Interviewer: This site on the bacterial GlcG protein mixes greasy methionines, isoleucines and aromatic rings with polar loops and acidic side chains. A binder has to cover the first kind without stranding the second. Ours is a 66-residue minibinder that presents two helices.

The target is MTMITMDEARALITFAQTEAVKIGKPMTVVVVDTGGFVVCTDRMDGARPLTPSIAHAKAYTAAIMQRPTHMLKGWAESQPGFFAQIATMGHQPIVATDGGLTLKRDGEILGGIGISGGFGHEDEEICLAALNGLGYDTNFAQWNDLRQKPKG

The starting binder is MLTPEEDERRFEAANRKLREELRRAIEALGRGDVEALADFKRAADELYRLVLEYRKRQGQIPDDAQ

The predicted pose of the binder on its target:
């Protein structure tokens, strides 16, 4: 079965928290399954109280949109009214920010991971490090296939 | 009773449907076509129900979970 397990989710969170300690920034890490249900959520001591909600939204978004959350920024910027509507269509908020990555293995969607507590690039770099360190797919270039208009 | 292979096929199909409806919603961005969002929402709701039912069958959440 391709569903993310509690043990796998805890390993991801532990890895991410170790990286967060290295940069001195307490964070919340959330892992969701492919349906967007929370498998694990841990807020480090010192992480701001809103970070669990933010990390959950990032994890959910990455799972349901099936791509890193940063890839939604172009839509949110170019079509803010449309994006505001899609943002409310899920069972959790859909957010266009850094720090949410789709959990994949062997091409299969397992869920999503989200982190909140640092700068956006730090959150996302830690997510990516956890995926690499634990052998999850990190090849997201093919899902950044929002076609740019042809140049002139 | 569903086999693990049947569950995997159902999840793959639901994820594929969700990806397609997202693609269609993206194509509708410039038109402001809110009906494309309804199709995306239905696909997301179907995946939600499928995973919820699976978790109940596995004994991983209560049978009355919403």
């Amino acid at each position: 079965m391709t569903m993310i397990t509690m043990d796998e989710a805890r390993a991801l969170i532990t890895f991410a928290q170790t990286e967060a300690v290295k940069i001195g920034k307490p964070m919340t890490v959330v892992v969701v399954d492919t349906g967007g249900f929370v498998v694990c959520t841990d807020r480090m001591d010192g992480a701001r109280p809103l970070t669990p909600s933010i990390a959950h939204a990032k994890a959910y978004t990455a799972a349901i949109m099936q791509r890193p959350t940063h890839m939604l920024k172009g839509w949110a910027e170019s079509q803010p009214g449309f994006f505001a509507q899609i943002a409310t269509m899920g069972h959790q908020p859909i957010v266009a920010t850094d720090g949410g990555l789709t959990l994949k293995r062997d091409g299969e969607i397992l869920g999503g991971i989200g982190i909140s507590g640092g700068f956006g690039h730090e959150d996302e770099e830690i997510c990516l490090a956890a995926l690499n360190g634990l052998g999850y797919d990190t090849n997201f270039a093919q899902w950044n296939d929002l076609r740019q208009k042809p140049k002139g | 009773m569903l086999t693990p292979e049947e569950d995997e096929r159902r999840f793959e199909a639901a994820n594929r449907k969700l990806r397609e409806e997202l693609r269609r919603a993206i194509e509708a961005l410039g038109r402001g076509d809110v009906e494309a969002l309804a199709d995306f929402k239905r696909a997301a709701d179907e995946l939600y129900r499928l995973v919820l039912e699976y978790r109940k069958r596995q004994g991983q959440i209560p049978d009355d979970a919403q």

Designer: Every structure here is computed, and each verdict on binding rests on those predictions rather than on measurement. Swaps always refer to the binder, and each design is compared with the running best, initially the starting sequence.

Interviewer: Evaluate L22Y/Y54W: a better predicted binder, worse, or equivalent?

Designer: A much worse predicted binder. Originally, L22 on helix 1 rests against target M65 and W75, and Y54 on helix 2 against target M3. The variant has no reliable pose. Both swaps add bulk, so crowding is plausible, but neither is isolated.

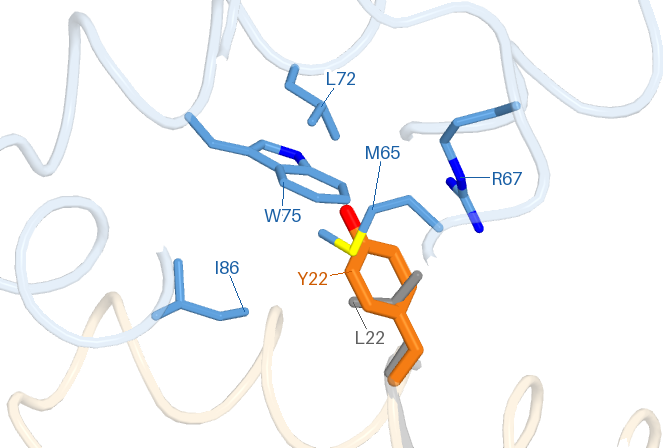
L22Y is laid onto the earlier pose near target M65 and W75, with the old side chain gray, the new one orange and target residues blue. Dashes in these pictures mark polar contacts in a single prediction; the text goes by what most predictions agree on, which may be fewer bonds.

Interviewer: What's the predicted effect of P4L/F40S on binding?

Designer: Strongly negative. P4 makes no lasting contact, but F40, on helix 2, lies against target I64, M65, I86 and I94. The variant cannot be placed with confidence, probably because a small, polar serine leaves that greasy patch uncovered.

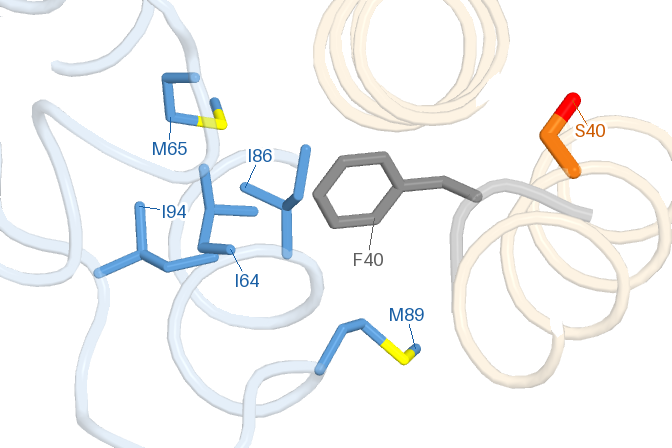
F40S is overlaid on the earlier pose among target I64, M65, I86 and I94.

Interviewer: Should I prioritize A13K/E21R/Y48R?

Designer: No, predicted binding falls. Positions 13 and 21 stay off the target. On helix 2, R48 keeps the tyrosine's contacts with target F37 and H91 and adds a hydrogen bond to the target's G35 backbone. However, binder N15 loses its bond to target T34. A new hydrogen bond need not mean a net gain.

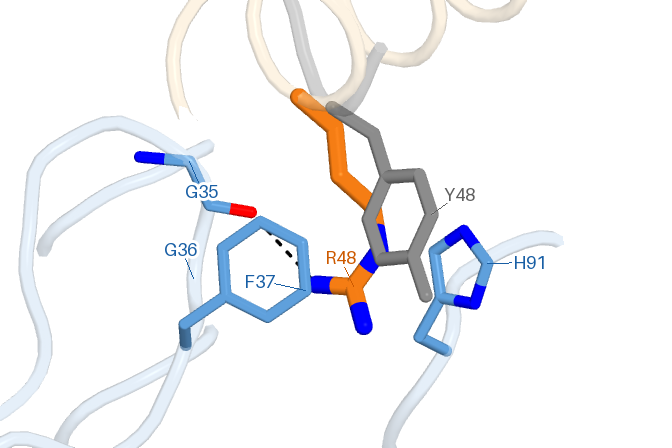
Y48R is shown beside target G35, F37 and H91.

Interviewer: Does R19F/D45P/R55A raise, lower or preserve predicted binding?

Designer: It lowers it sharply, leaving no trustworthy pose. Three polar links are at stake: R19 hydrogen-bonds to target Q66, D45 hydrogen-bonds to target H91, and R55 forms a salt bridge with target D33. None of the replacements can do those jobs, and proline may also disrupt helix 2.

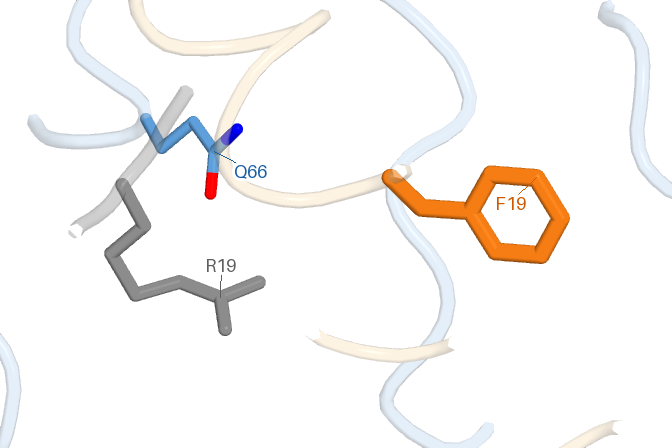
R19F is laid onto the earlier pose next to target Q66.

Interviewer: Is binding expected to be preserved in F11L/L52F?

Designer: No, the model has it reduced. L11 still meets target M3, and F52 still meets target F37. The losses come elsewhere: binder N15's bond to target T34, and binder F40's contact with target I64. Reshaping these hydrophobic contacts may unsettle the wider fit.

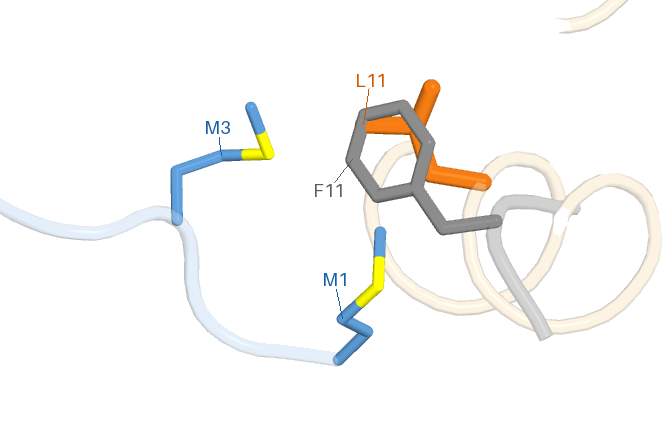
F11L is shown near target M1 and M3.

Interviewer: How does E12D/L18P/F40Y look for binding?

Designer: Poor; predicted binding deteriorates, and the pose shifts. E12 lies near the like-charged target E108, whereas D12 meets target M1 and hydrogen-bonds to target T2. Binder R19 gains a salt bridge with target E108. But P18 gives up the leucine's contact with target I64, and Y40 retains only target I86 from the phenylalanine's patch. Lost packing and a proline within helix 1 may outweigh the polar gains.

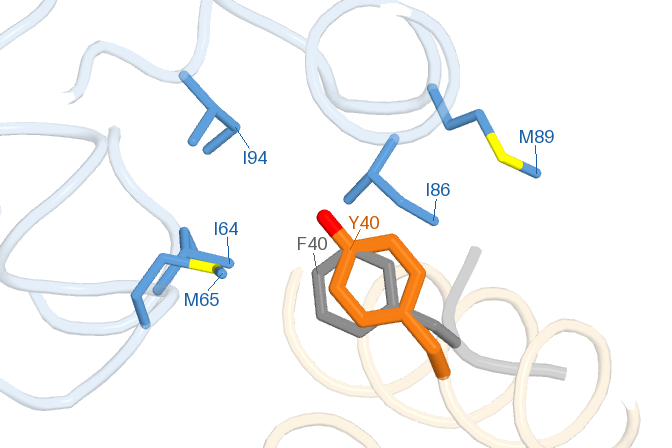
F40Y is shown with target I64, M65, I86 and I94.

Interviewer: Is E12L/L47P/Y54L better, worse or equivalent?

Designer: Far worse in the prediction, with no dependable pose. L12 removes the acid near target E108, which might seem helpful. Yet L47 normally sits against target T34 and G35, and Y54 against target M3. Proline in the middle of helix 2 is a likely culprit, though the swaps cannot be separated.

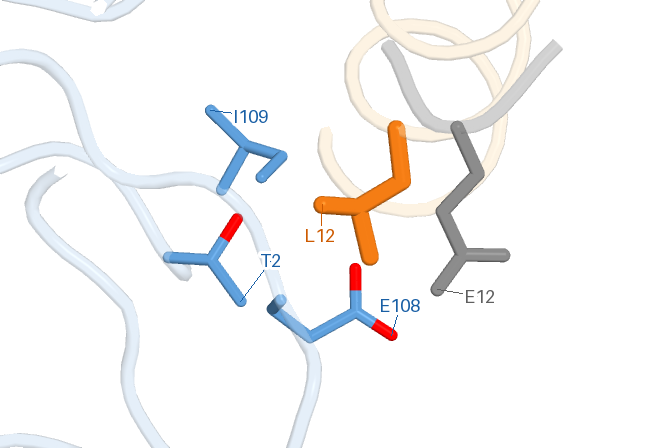
E12L is overlaid on the earlier pose near target T2, E108 and I109.

Interviewer: And the expected effect of L18Y/K41I?

Designer: Strongly negative. L18 leans on target I64, and K41 on target M89. Tyrosine brings a ring and a hydroxyl, while isoleucine replaces a long, flexible chain with a short, branched one. No convincing pose emerges, so the contacts cannot say which matters.

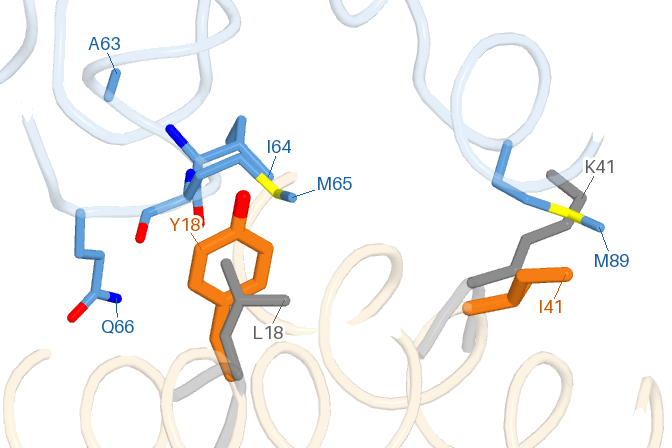
L18Y and K41I are laid onto the earlier pose near target I64 and M89.

Interviewer: Would you prioritize L18F/G30A?

Designer: Yes, predicted binding rises greatly, and this becomes the running best. F18 actually loses the leucine's contact with target I64. Further along helix 1, where glycine makes no stable contact, A30 touches target L146 and its backbone hydrogen-bonds to target R147.

The pose shifts too. Binder L22 picks up target I64, R19 reaches target I109, and E12 no longer lies beside the target's acidic E108. Alanine also favors a helix more than glycine does. The gain may come from this reseating, and neither swap can claim it alone.

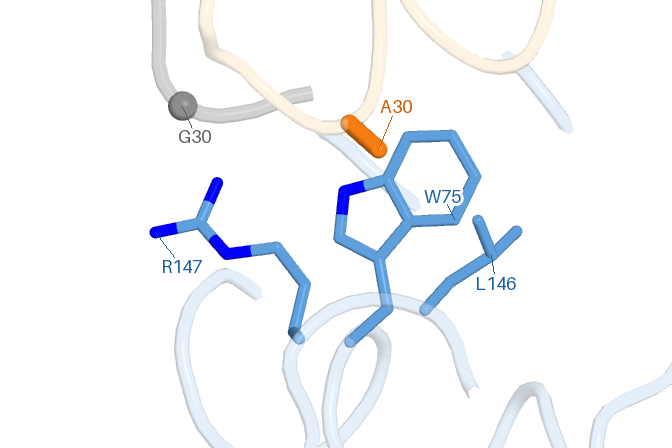
G30A is shown near target W75, L146 and R147, with the old binder laid onto the new pose.

Interviewer: With that pair carried forward, does R23M/L37A/F40H raise, lower or preserve binding?

Designer: It lowers predicted binding steeply, and the pose becomes uncertain. R23 only grazes target Q66, but L37 covers target F82, I86 and M89, and F40 now covers target M65, I86, M89 and I94. Shrinking one and making the other more polar probably undermines the main hydrophobic cluster.

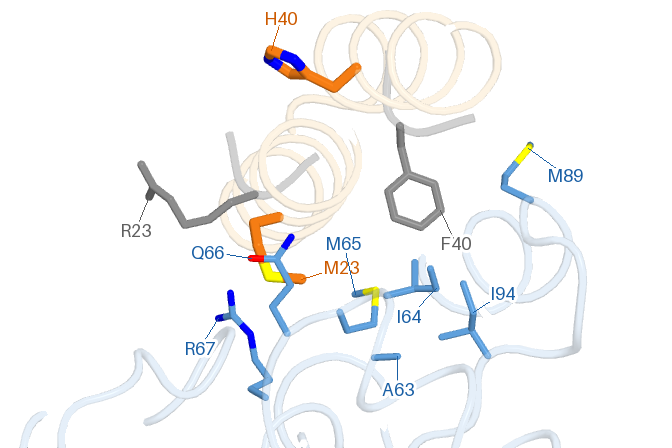
F40H and R23M are overlaid on the earlier pose near target M65, Q66, M89 and I94.

Interviewer: Does binding hold up in E12D/I26F/R55L?

Designer: No, it is predicted to be greatly reduced. In the running best, E12 hydrogen-bonds to the target's T2 backbone, I26 nestles against target M65, and R55 pairs with target D33. The variant has no credible pose. Leucine cannot keep the salt bridge, and phenylalanine may crowd position 26.

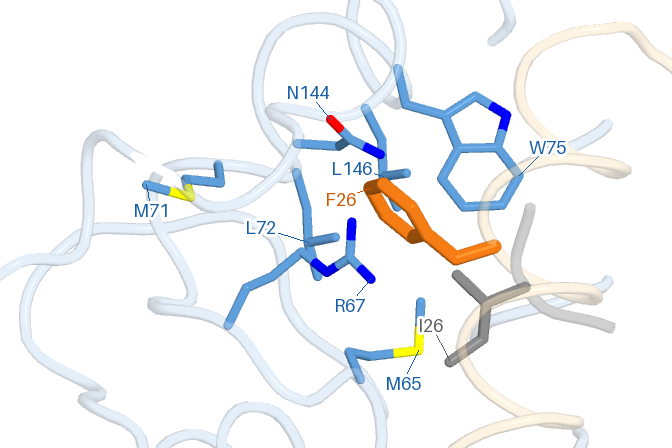
I26F is laid onto the earlier pose near target M65, W75 and L146.

Interviewer: How does L47M/V51A/L52I look?

Designer: Very poor; modelled binding drops a long way. M47 rests on target T34, which the leucine only brushes, and I52 keeps the contact with target F37. The clearest loss is at 51: valine fits against target G35 and F37, whereas alanine merely skims target M3, D33 and G35. It may be too small to fill the space.

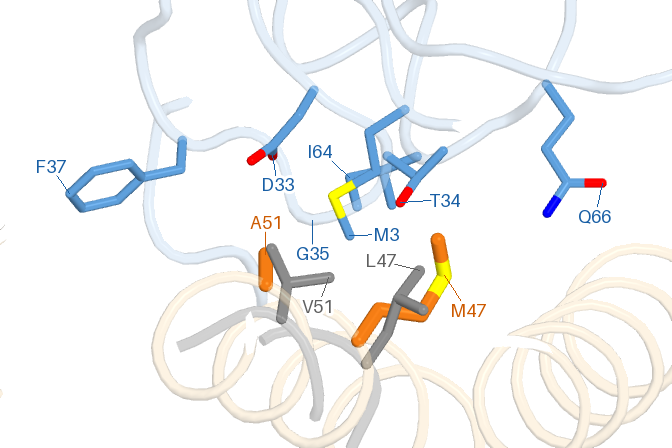
V51A and L47M are shown near target T34, G35 and F37.

Interviewer: Evaluate L47K/Y48R against the running best.

Designer: A much worse predicted binder, without a reliable pose. L47 lies lightly against target T34, G35 and I64, while Y48 covers target F37 and H91. Two neighboring positive charges may be costly to bury on this largely uncharged surface.

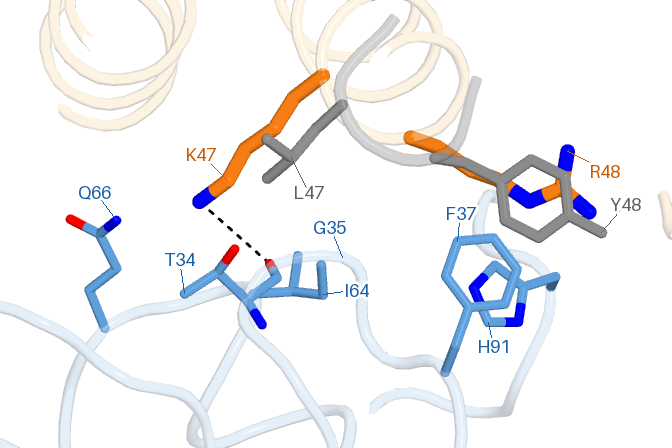
Y48R and L47K are shown near target T34, G35, F37 and H91.

Interviewer: What's the predicted effect of E12K/R24E/A44I?

Designer: Positive, and this is the new running best. On helix 2, A44 only grazes target H91, whereas I44 reaches target I64, plausibly filling a hydrophobic gap. K12 loses the glutamate's hydrogen bond but stays against target T2, which binder E8 now hydrogen-bonds to and binder F11 also touches. Position 24 stays off the target. Lysine may suit the vicinity of target E108, but no salt bridge appears, and the credit stays with the trio.

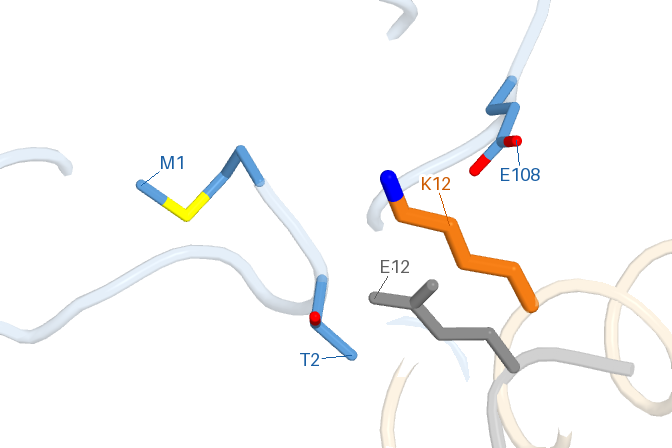
E12K is shown near target M1, T2 and E108.

Interviewer: Building on that, should I prioritize L22Y/F40P?

Designer: No, expected binding falls drastically. L22 now sits against target I64 and Q66, and F40 still spans target M65, I86, M89 and I94. The variant cannot be placed reliably. Proline removes the ring and may distort helix 2, while tyrosine may again be too bulky at 22.

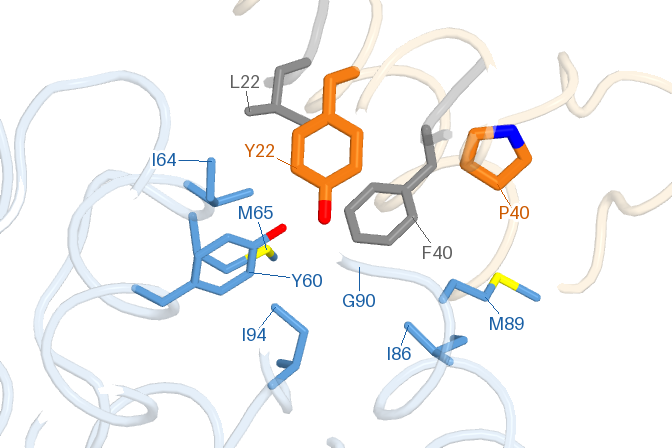
L22Y and F40P are overlaid on the earlier pose near target I64, M65, I86 and I94.

Interviewer: Does F11V/V51W raise, lower or preserve binding?

Designer: It lowers it, by prediction. V11 loses the phenylalanine's hold on target T2 and M3, and binder E8 also lets go of that threonine. W51 keeps the valine's contacts with target M3, G35 and F37 and hydrogen-bonds to target T34, but binder N15 stops packing there. The looser grip on the target's N-terminus may be the larger cost.

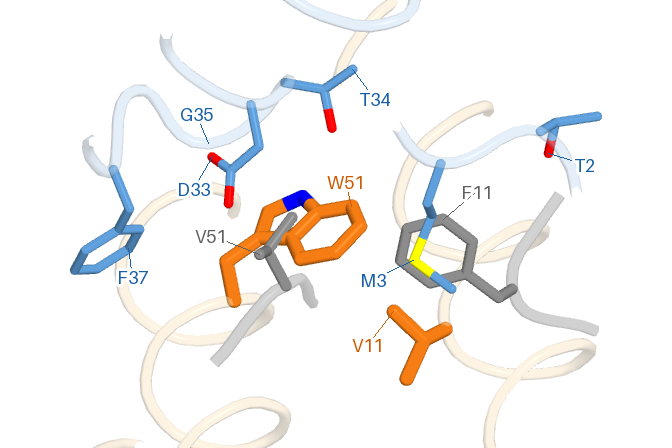
V51W and F11V are shown near target T2, M3, T34 and F37.

Interviewer: Is binding preserved in L47H/Y48I?

Designer: No, computed binding is reduced. H47, like the leucine, makes only glancing contact, and I48 still meets target F37 and H91. Binder R19 even gains a salt bridge with target E108, but binder E8 and F11 both lose target T2. The local contacts do little to explain the drop.

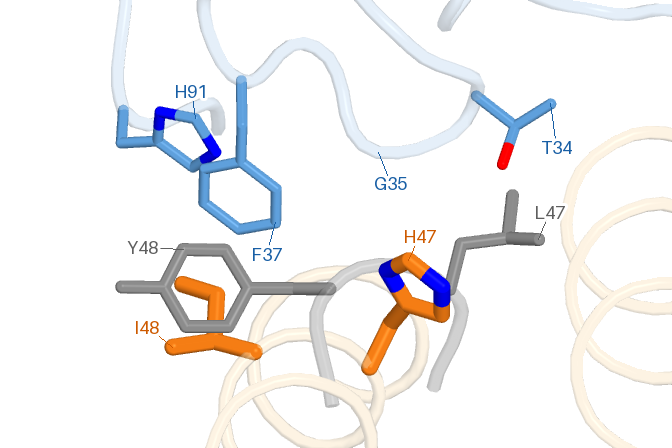
Y48I and L47H are shown near target G35, F37 and H91.

Interviewer: How does N15H/R23N/Y48H look?

Designer: Poor; predicted binding weakens. H15 touches target T34 without the asparagine's hydrogen bond. N23 bonds to target R67, where the arginine only brushes target Q66, and H48 keeps target F37 and H91. Elsewhere, binder R19 loses a hydrogen bond to target Q66, and binder D45 one to target H91. The new link apparently cannot pay for the disturbed network.

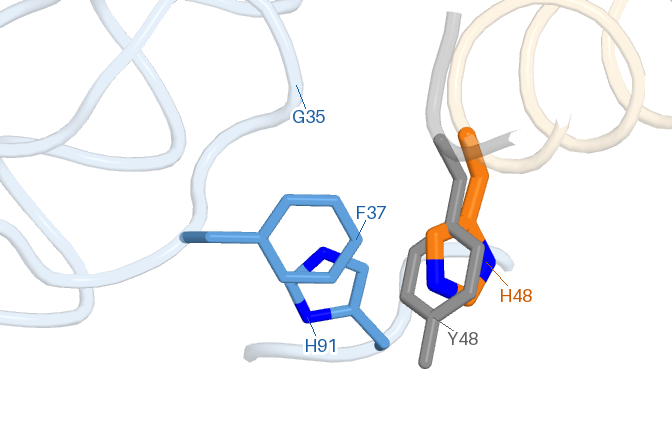
Y48H is shown beside target G35, F37 and H91.

Interviewer: Evaluate R16H/L29M: better, worse or equivalent?

Designer: About equivalent in predicted binding, so the running best stays. H16 gives up the arginine's salt bridge with target E108, while M29 keeps the leucine's contacts with target W75, F82 and I86. Binder E8 and N15 lose some packing. That bridge may be dispensable, unless methionine compensates for it.

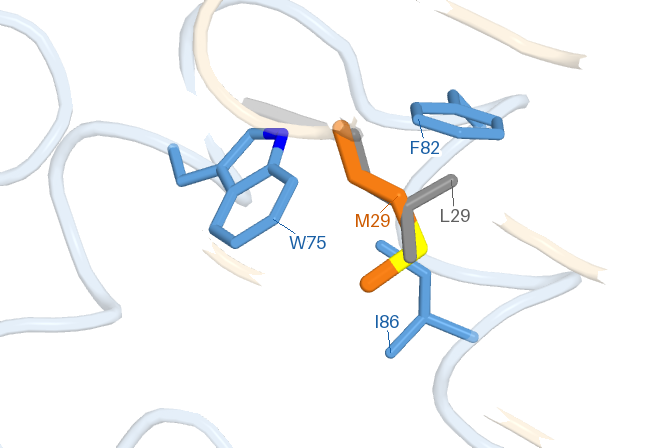
L29M is shown against target W75, F82 and I86.

Interviewer: Which design is best overall?

Designer: The one carrying L18F/G30A and E12K/R24E/A44I. Its modelled interface is confident, and it is predicted to bind far better than the start.

Its sequence is MLTPEEDERRFKAANRKFREELREAIEALARGDVEALADFKRAIDELYRLVLEYRKRQGQIPDDAQ

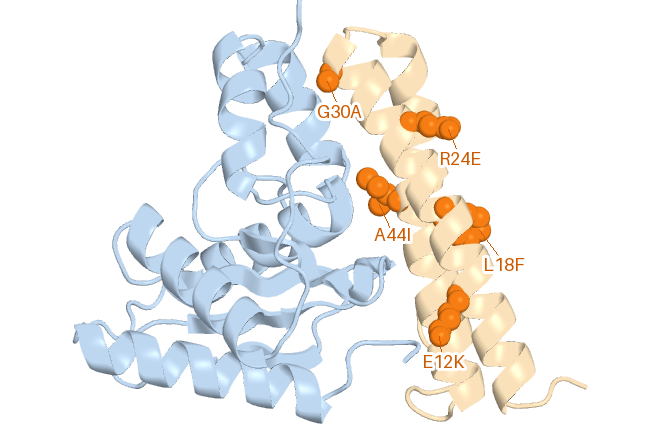
The whole final complex has the target pale blue, the binder pale orange, and side chains that differ from the start as orange spheres.

Interviewer: So what does this target want from a binder?

Designer: Swaps come in groups, so single-position advice is inference. The predictions favor a hydrophobic core with binder F40 over target M65, I86, M89 and I94, supported by aliphatic side chains at binder positions 22, 26, 29 and 37. Methionine appears acceptable at 29. Both improvements include a larger nonpolar side chain where there is little contact beforehand: A30 by target L146, and I44 by target I64. Binder F18 and K12 accompany those gains.

Toward the other end, they favor binder Y48, V51 and L52 around target F37, with binder F11 and Y54 on target M3. Polar partners complete the fit: binder E8 with target T2, N15 with target T34, R19 with target T34 and Q66, D45 with target H91, and R55 with target D33.

They argue against prolines inside the helices, smaller or more polar residues at 40, large rings at 22 or 26, positive charges at 47 and 48, and trading established packing or hydrogen bonds for a single new polar contact.